# Reading the interface of a minibinder for a bacterial HIT domain-containing protein

The target is a bacterial HIT domain-containing protein: MCYDKNNTFAKILRGDIPSNTIYEDYYTLAFKDIDPCTPFHVLIVPKGDYVSLSDFSQKASDSEILGFVRAIGNIIYQFNLAEKGYRIVANSGSDANQEVLHFHLHMLAGRKLGSMCK

The starting minibinder is: GGGPPMSLEELEEEYEKEKDADPGAEQRFEMSVPFYQKLIKNLKKKVANTEDEEKLEELKAEAKEAKEDFEQAQKDAQATLEKIAAAVAAAQ

Every structure and binding outcome here comes from prediction, and nothing has been measured.

## Helix 3 and the near end of helix 2

Problem: The starting design is the first baseline. What does D69E, which lengthens an acidic side chain on binder helix 3, do to it?

Solution: Predicted affinity increases. Binder D69 has no steady partner, whereas E69 lies against target R111 and forms a salt bridge with it. The extra methylene probably brings the carboxylate within reach of this loop arginine. The mutant becomes the baseline.

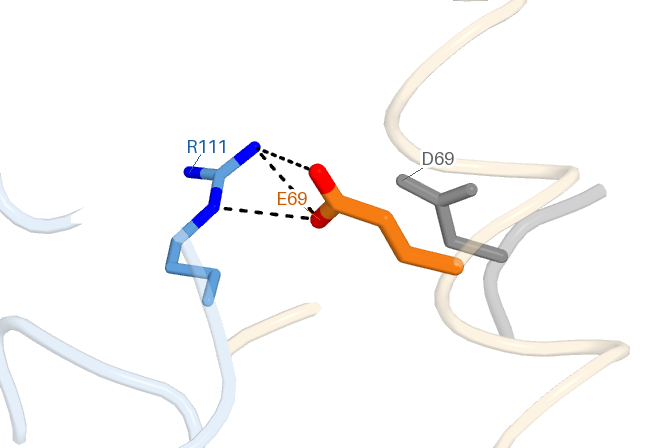
D69E beside target R111, with the old side chain in gray, the new one in orange and the target's residues in blue. Dashes in these pictures mark polar contacts in a single prediction; the text counts only contacts that most of the models share.

Problem: Q27L trades an amide on binder helix 2 for a hydrocarbon. How does the mutant compare?

Solution: Computed binding is about the same. Either side chain rests on target F79. Binder R28 gains contact with target L81 and binder M31 with target F79, while binder E69 loses its packing against target R111. These shifts bring no net benefit, and the baseline keeps Q27.

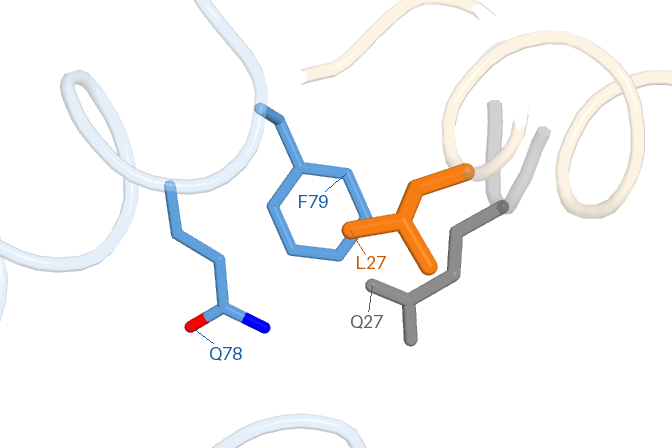
Q27L with target Q78 and F79.

Problem: What follows when R28E reverses the charge at the next binder position?

Solution: The mutant is far less likely to bind, by the model. Binder R28 leans on target F79 and donates a hydrogen bond to its backbone; with glutamate, the binder cannot be placed reliably. A short, acidic side chain can offer no such bond and is presumably a poor neighbor for an aromatic ring. R28 stays.

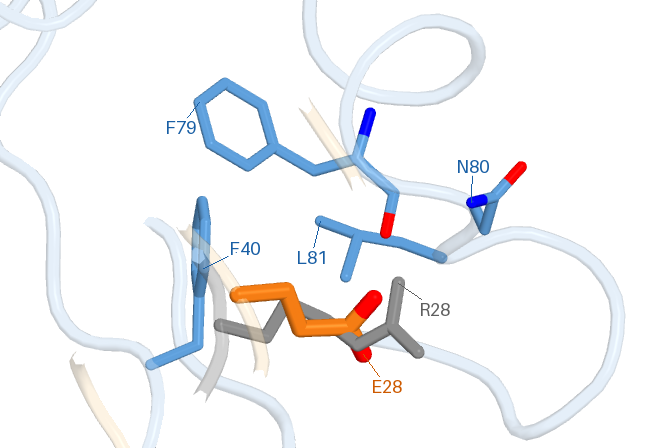
R28E among target F40, F79, N80 and L81.

Problem: And what of a reversal in the other direction, E69R on binder helix 3?

Solution: Predicted affinity decreases sharply. Binder E69 pairs with target R111, and the mutant yields no trustworthy arrangement of the two chains. Repulsion between the arginines is a likely cause. Taken with D69E, this suggests that the position needs both negative charge and reach, and E69 is retained.

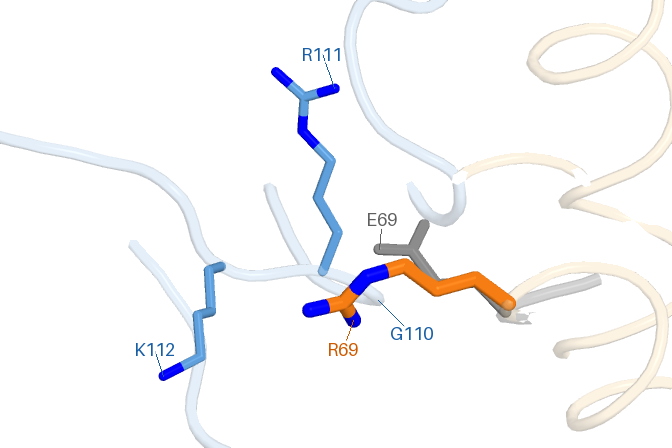
E69R near target G110, R111 and K112.

## The middle of helix 2 and its surroundings

Problem: F35D puts a small acid in place of an aromatic ring on binder helix 2. How does the design respond?

Solution: Computed binding goes far down. Binder F35 nestles against the target loop of P36, C37, T38 and P39, and also against target R111. The mutant has no dependable docked position. Aspartate probably covers too little of that surface, and its charge would be costly to remove from water. The baseline is unchanged.

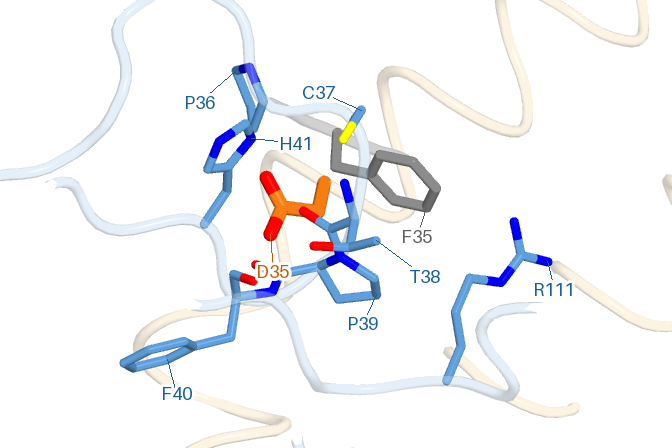
F35D laid onto the baseline's pose, with target P36 through H41 and R111.

Problem: Does A63L, a larger hydrophobic side chain on binder helix 3, make a difference?

Solution: The mutant is about level with the baseline by the score. Neither alanine nor leucine here keeps a contact with the target, which fits the result. Elsewhere, binder M31 picks up target F79 and binder E69 stops packing against target R111. The replacement is not carried forward.

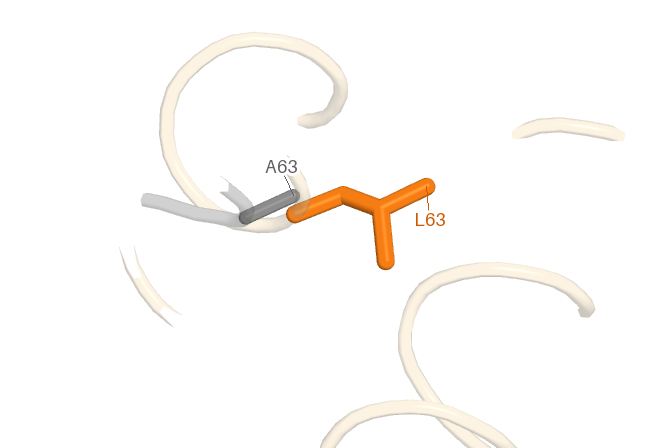
A63L, with no target residue near enough to draw.

Problem: M31I/F35I/L39F reshapes three side chains on binder helix 2 while keeping each hydrophobic. What is the result?

Solution: The mutant is predicted to bind far more weakly. In the baseline, binder M31 lies on target K32 and F40, binder F35 covers the target's P36–P39 loop, and binder L39 grazes target R111. No convincing complex emerges after the change, and the set is dropped. Shape appears to matter as well as hydrophobicity, and β-branched isoleucine may fit awkwardly, but no single replacement can be blamed.

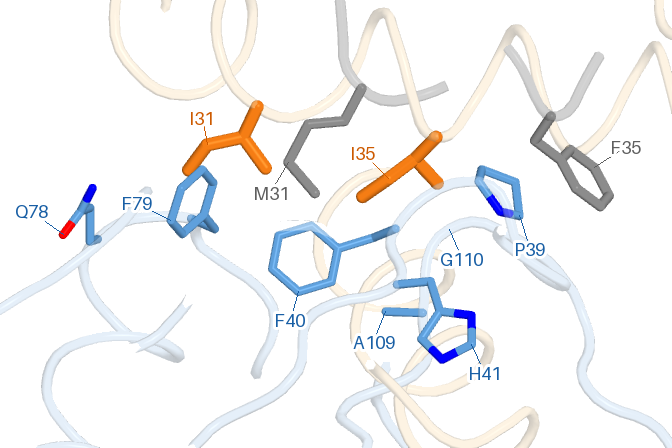
M31I and F35I laid onto the baseline's pose, with target residues including P39, F40, H41 and F79.

Problem: S32T adds a methyl group on binder helix 2. Where does this mutant stand?

Solution: Predicted affinity is essentially unchanged. Binder S32 touches target P39 and shares a backbone hydrogen bond with it; T32 keeps only the packing. A backbone hydrogen bond appears between binder G24 and target Q78, and binder E69 loses its packing on target R111. The gains and losses may cancel, and the baseline stands.

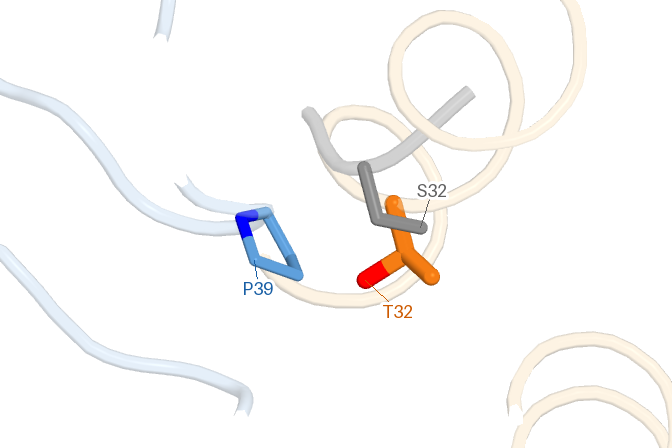
S32T next to target P39.

Problem: What happens when D76W exchanges an acid on binder helix 3 for a large aromatic group?

Solution: The mutant is inferior by the score. Neither side chain holds a steady contact with the target, so the contacts do not explain the decline. D76 remains.

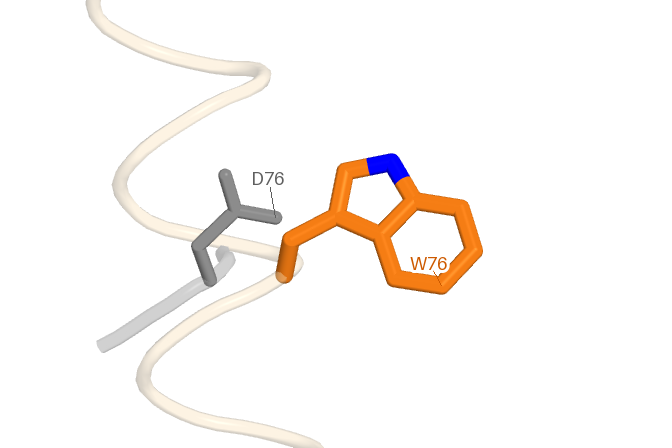
D76W, with the old binder laid onto the new pose and no target residue within drawing range.

Problem: How does binder position 35 take a small, uncharged side chain, as in F35S?

Solution: Predicted affinity decreases steeply. Without the ring that spans target P36–P39 and R111, the binder again finds no reliable placement. Since serine is neutral, charge alone is unlikely to explain F35D; the loss of a broad nonpolar surface fits both. F35 is kept.

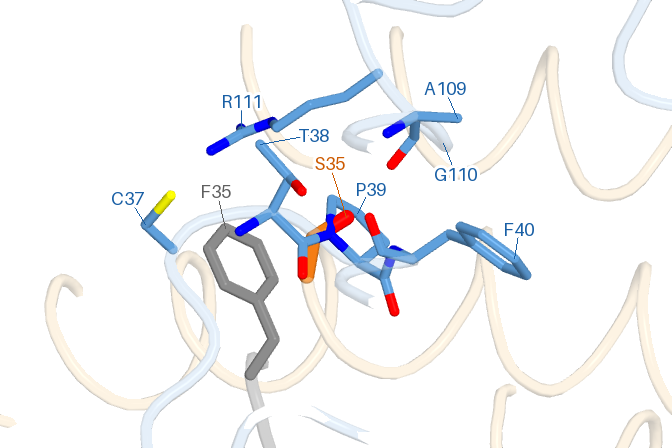
F35S laid onto the baseline's pose, with target C37 through F40 and A109 through R111.

Problem: Y36F removes a hydroxyl from the neighboring ring on binder helix 2. What does that do?

Solution: Computed binding goes down. Both rings sit against target P39, and binder R28 even gains contact with target L81, so the contacts give no clear reason. The hydroxyl may suit a partly exposed site, though that is conjecture. The baseline keeps Y36.

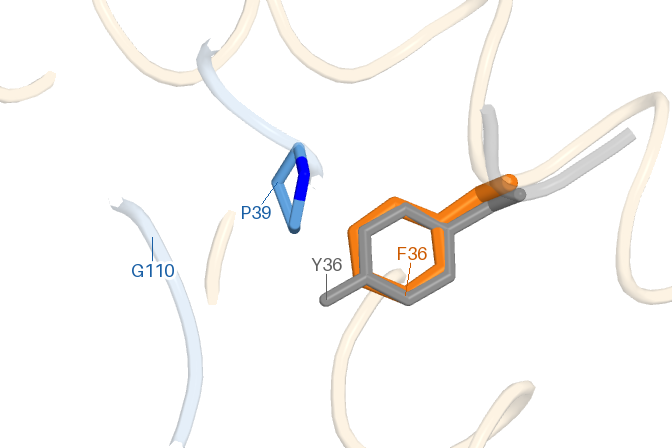
Y36F with target P39 and G110.

Problem: K38I swaps a long, positive side chain on binder helix 2 for a branched hydrophobic one. How does it fare?

Solution: By the model, the mutant is much less likely to bind. Binder K38 forms a salt bridge with target D35 and a hydrogen bond to the backbone of target P36. Isoleucine's side chain can make neither, and the mutant's docking is uncertain. Losing these polar links may be responsible, as may placing a β-branched hydrocarbon beside an acidic loop residue. K38 stays.

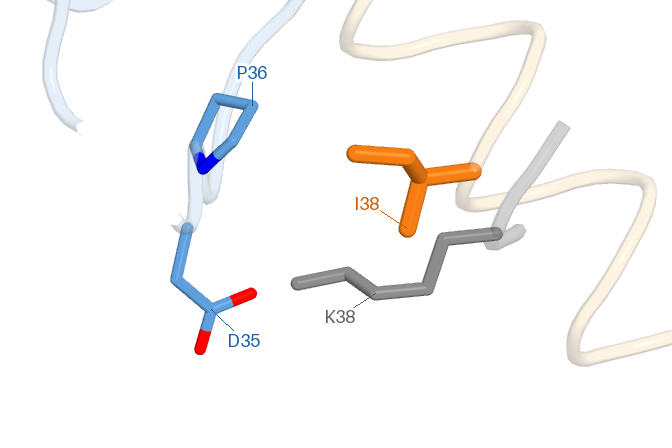
K38I laid onto the baseline's pose, beside target D35 and P36.

Problem: One residue further along the binder, L39K introduces a positive charge. What is the effect?

Solution: The mutant is predicted to bind more weakly. Binder L39 only brushes target R111, but K39 brings a like charge close to it. Repulsion is the natural inference, in agreement with E69R, and the replacement is set aside.

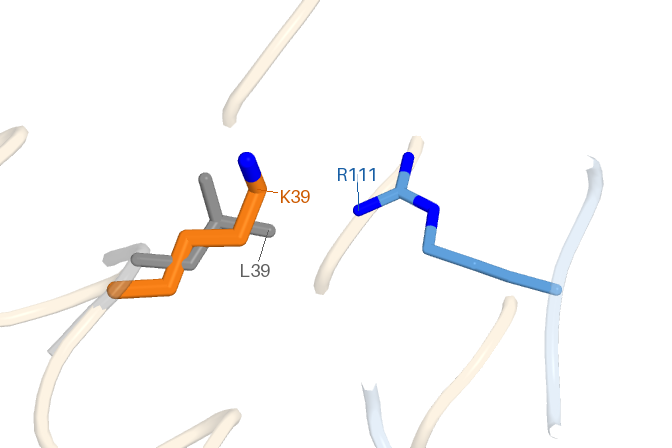
L39K near target R111.

Problem: D22P/S32N/F35G alters a binder loop and two sites on helix 2. How does the combination compare?

Solution: It is far inferior by the score. In the baseline, binder D22 hydrogen-bonds to target N80, binder S32 meets target P39, and binder F35 lies across the target's P36–P39 loop. The mutant settles into no credible complex and is discarded. Removing the ring would fit the other results at position 35, and glycine tends to destabilize helices, but the three effects cannot be separated.

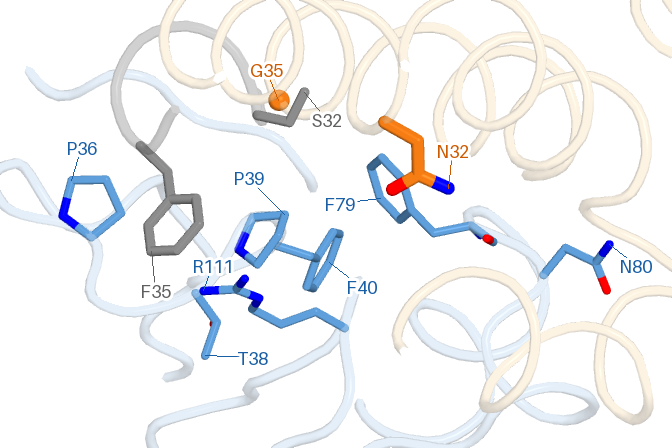
S32N and F35G laid onto the baseline's pose, with target residues including P36, P39, F40 and R111.

## Helix 2 along the target's strands and F79

Problem: What comes of P34E, which puts glutamate in place of a proline within binder helix 2?

Solution: The mutant is predicted to bind far more tightly. Binder P34 has no lasting target contact, while E34 forms a salt bridge with K32 on a target strand. Removing proline also restores a backbone amide hydrogen, which may steady the helix.

The interface shifts elsewhere too. Binder Q27 reaches target I22, and binder D76 pairs with target K84. Meanwhile, binder D22 loses its hydrogen bond to target N80, binder S32 its packing on target P39, and binder K38 its salt bridge to target D35. That bridge thus seems dispensable in this setting, despite the K38I result. P34E joins D69E in the baseline.

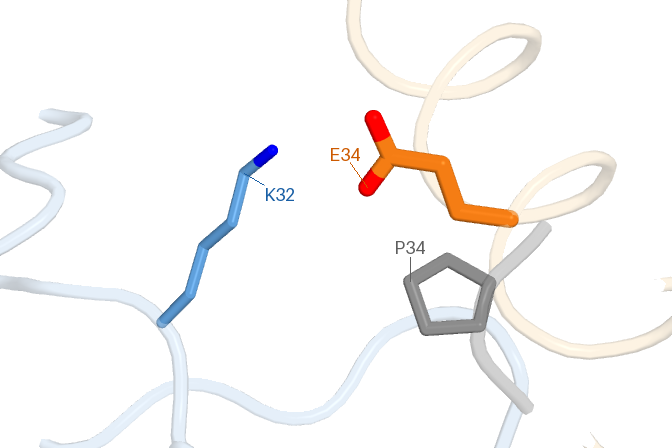
P34E beside target K32.

Problem: M31F replaces a flexible side chain on binder helix 2 with a rigid ring. How does the new baseline take it?

Solution: Computed binding goes down by a wide margin. Binder M31 rests on target K32 and F40; F31 keeps both and adds target V42 and F79. Binder D22 regains its hydrogen bond to target N80, binder P23 meets target Y77 and N80, and binder Q27 leaves target I22. The added contacts do not account for the drop, though the ring may push the helix into a less favorable seat. M31 is retained.

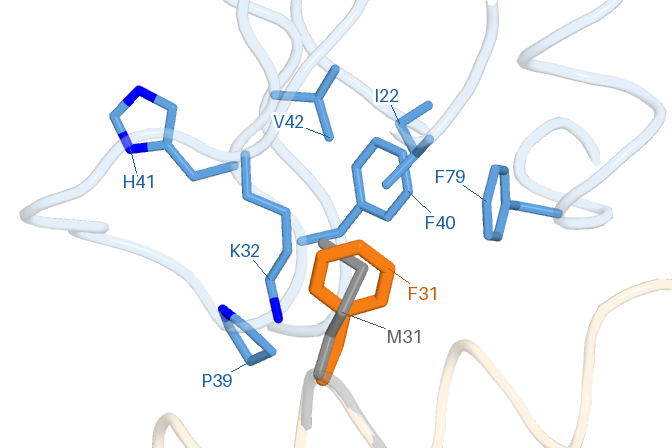
M31F among target residues including I22, K32, F40, V42 and F79.

Problem: Next door on the binder, E30M turns an acid into a nonpolar side chain. What changes?

Solution: Predicted affinity holds roughly steady. Neither residue engages the target consistently, so the side chain here probably matters little to the interface. The baseline keeps E30.

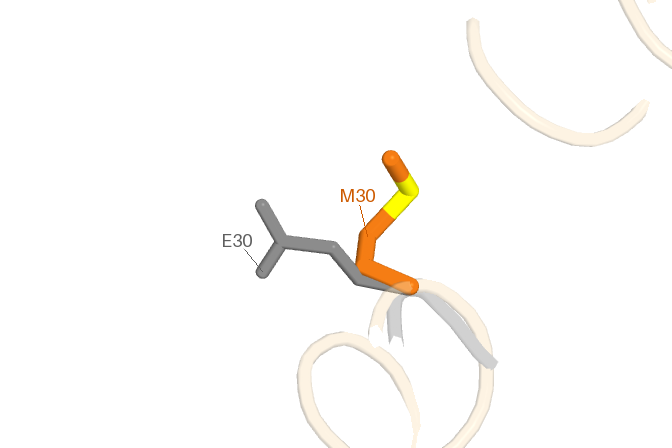
E30M, with no target residue close enough to show.

Problem: Q27L/R28Y/S32T changes three positions along binder helix 2 at once. How does this mutant do?

Solution: It is more likely to bind, by the model. Binder L27 lies against target I22 and F79, as Q27 does. Binder R28 hydrogen-bonds to the backbone of target F79 and N80, whereas Y28 fits against target F40, F79 and L81. Binder T32 makes fuller contact with target P39, which S32 only skims.

An aromatic ring plausibly suits that hydrophobic patch, and Q27L and S32T each made little difference alone. However, those comparisons used an earlier baseline, and R28Y is never tested by itself, so the credit belongs to the set. All three enter the baseline.

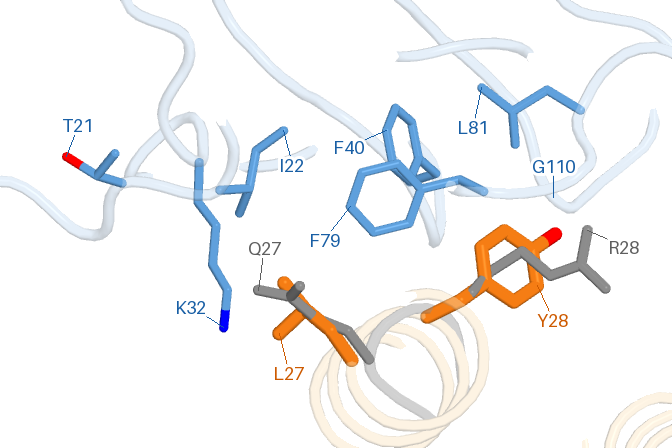
Q27L and R28Y with target residues including I22, F40, F79 and L81.

Problem: G24L adds a hydrophobic side chain near the start of binder helix 2. What is the outcome?

Solution: Predicted affinity decreases. Binder G24 scarcely meets Q78 and F79 on the target helix, while L24 presses against both. The contacts alone do not explain the loss; perhaps glycine leaves room for a close approach that leucine hinders. G24 is kept.

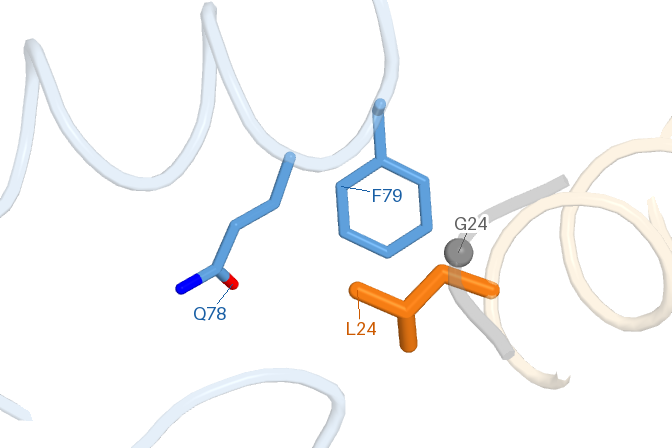
G24L against target Q78 and F79.

## The interface as a whole

The best design carries Q27L/R28Y/S32T/P34E/D69E and is far superior to the start by the score.

Its sequence is: GGGPPMSLEELEEEYEKEKDADPGAELYFEMTVEFYQKLIKNLKKKVANTEDEEKLEELKAEAKEAKEEFEQAQKDAQATLEKIAAAVAAAQ

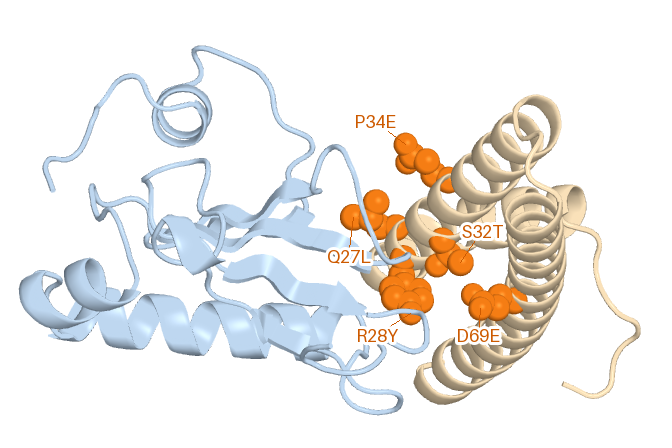
The final complex, with the target in pale blue, the binder in pale orange and the side chains that differ from the start as orange spheres.

The predictions favor a binder whose helix 2 presents a well-fitted nonpolar face. Binder F35 covers the target's P36–P39 loop and R111, and every mutant lacking it is predicted to bind far more weakly. Flexible binder M31 suits target K32 and F40, and tyrosine is preferred to phenylalanine at binder position 36, beside target P39. Binder L27, Y28 and T32 are favored as a group, together covering target I22, P39, F40, F79 and L81.

Around that face, the predictions favor acids opposite the target's basic residues: binder E34 for target K32, binder E69 for target R111, and binder D76 for target K84. Glutamate is preferred to the shorter aspartate at binder position 69, and lysine to isoleucine at position 38, at least before P34E is added.

On the binder, they disfavor positive charge at positions 39 and 69 near target R111, an acid at 28, proline at 34 and small residues at 35. They also disfavor the added bulk of L24, F31 and W76, even where the larger side chain touches more of the target.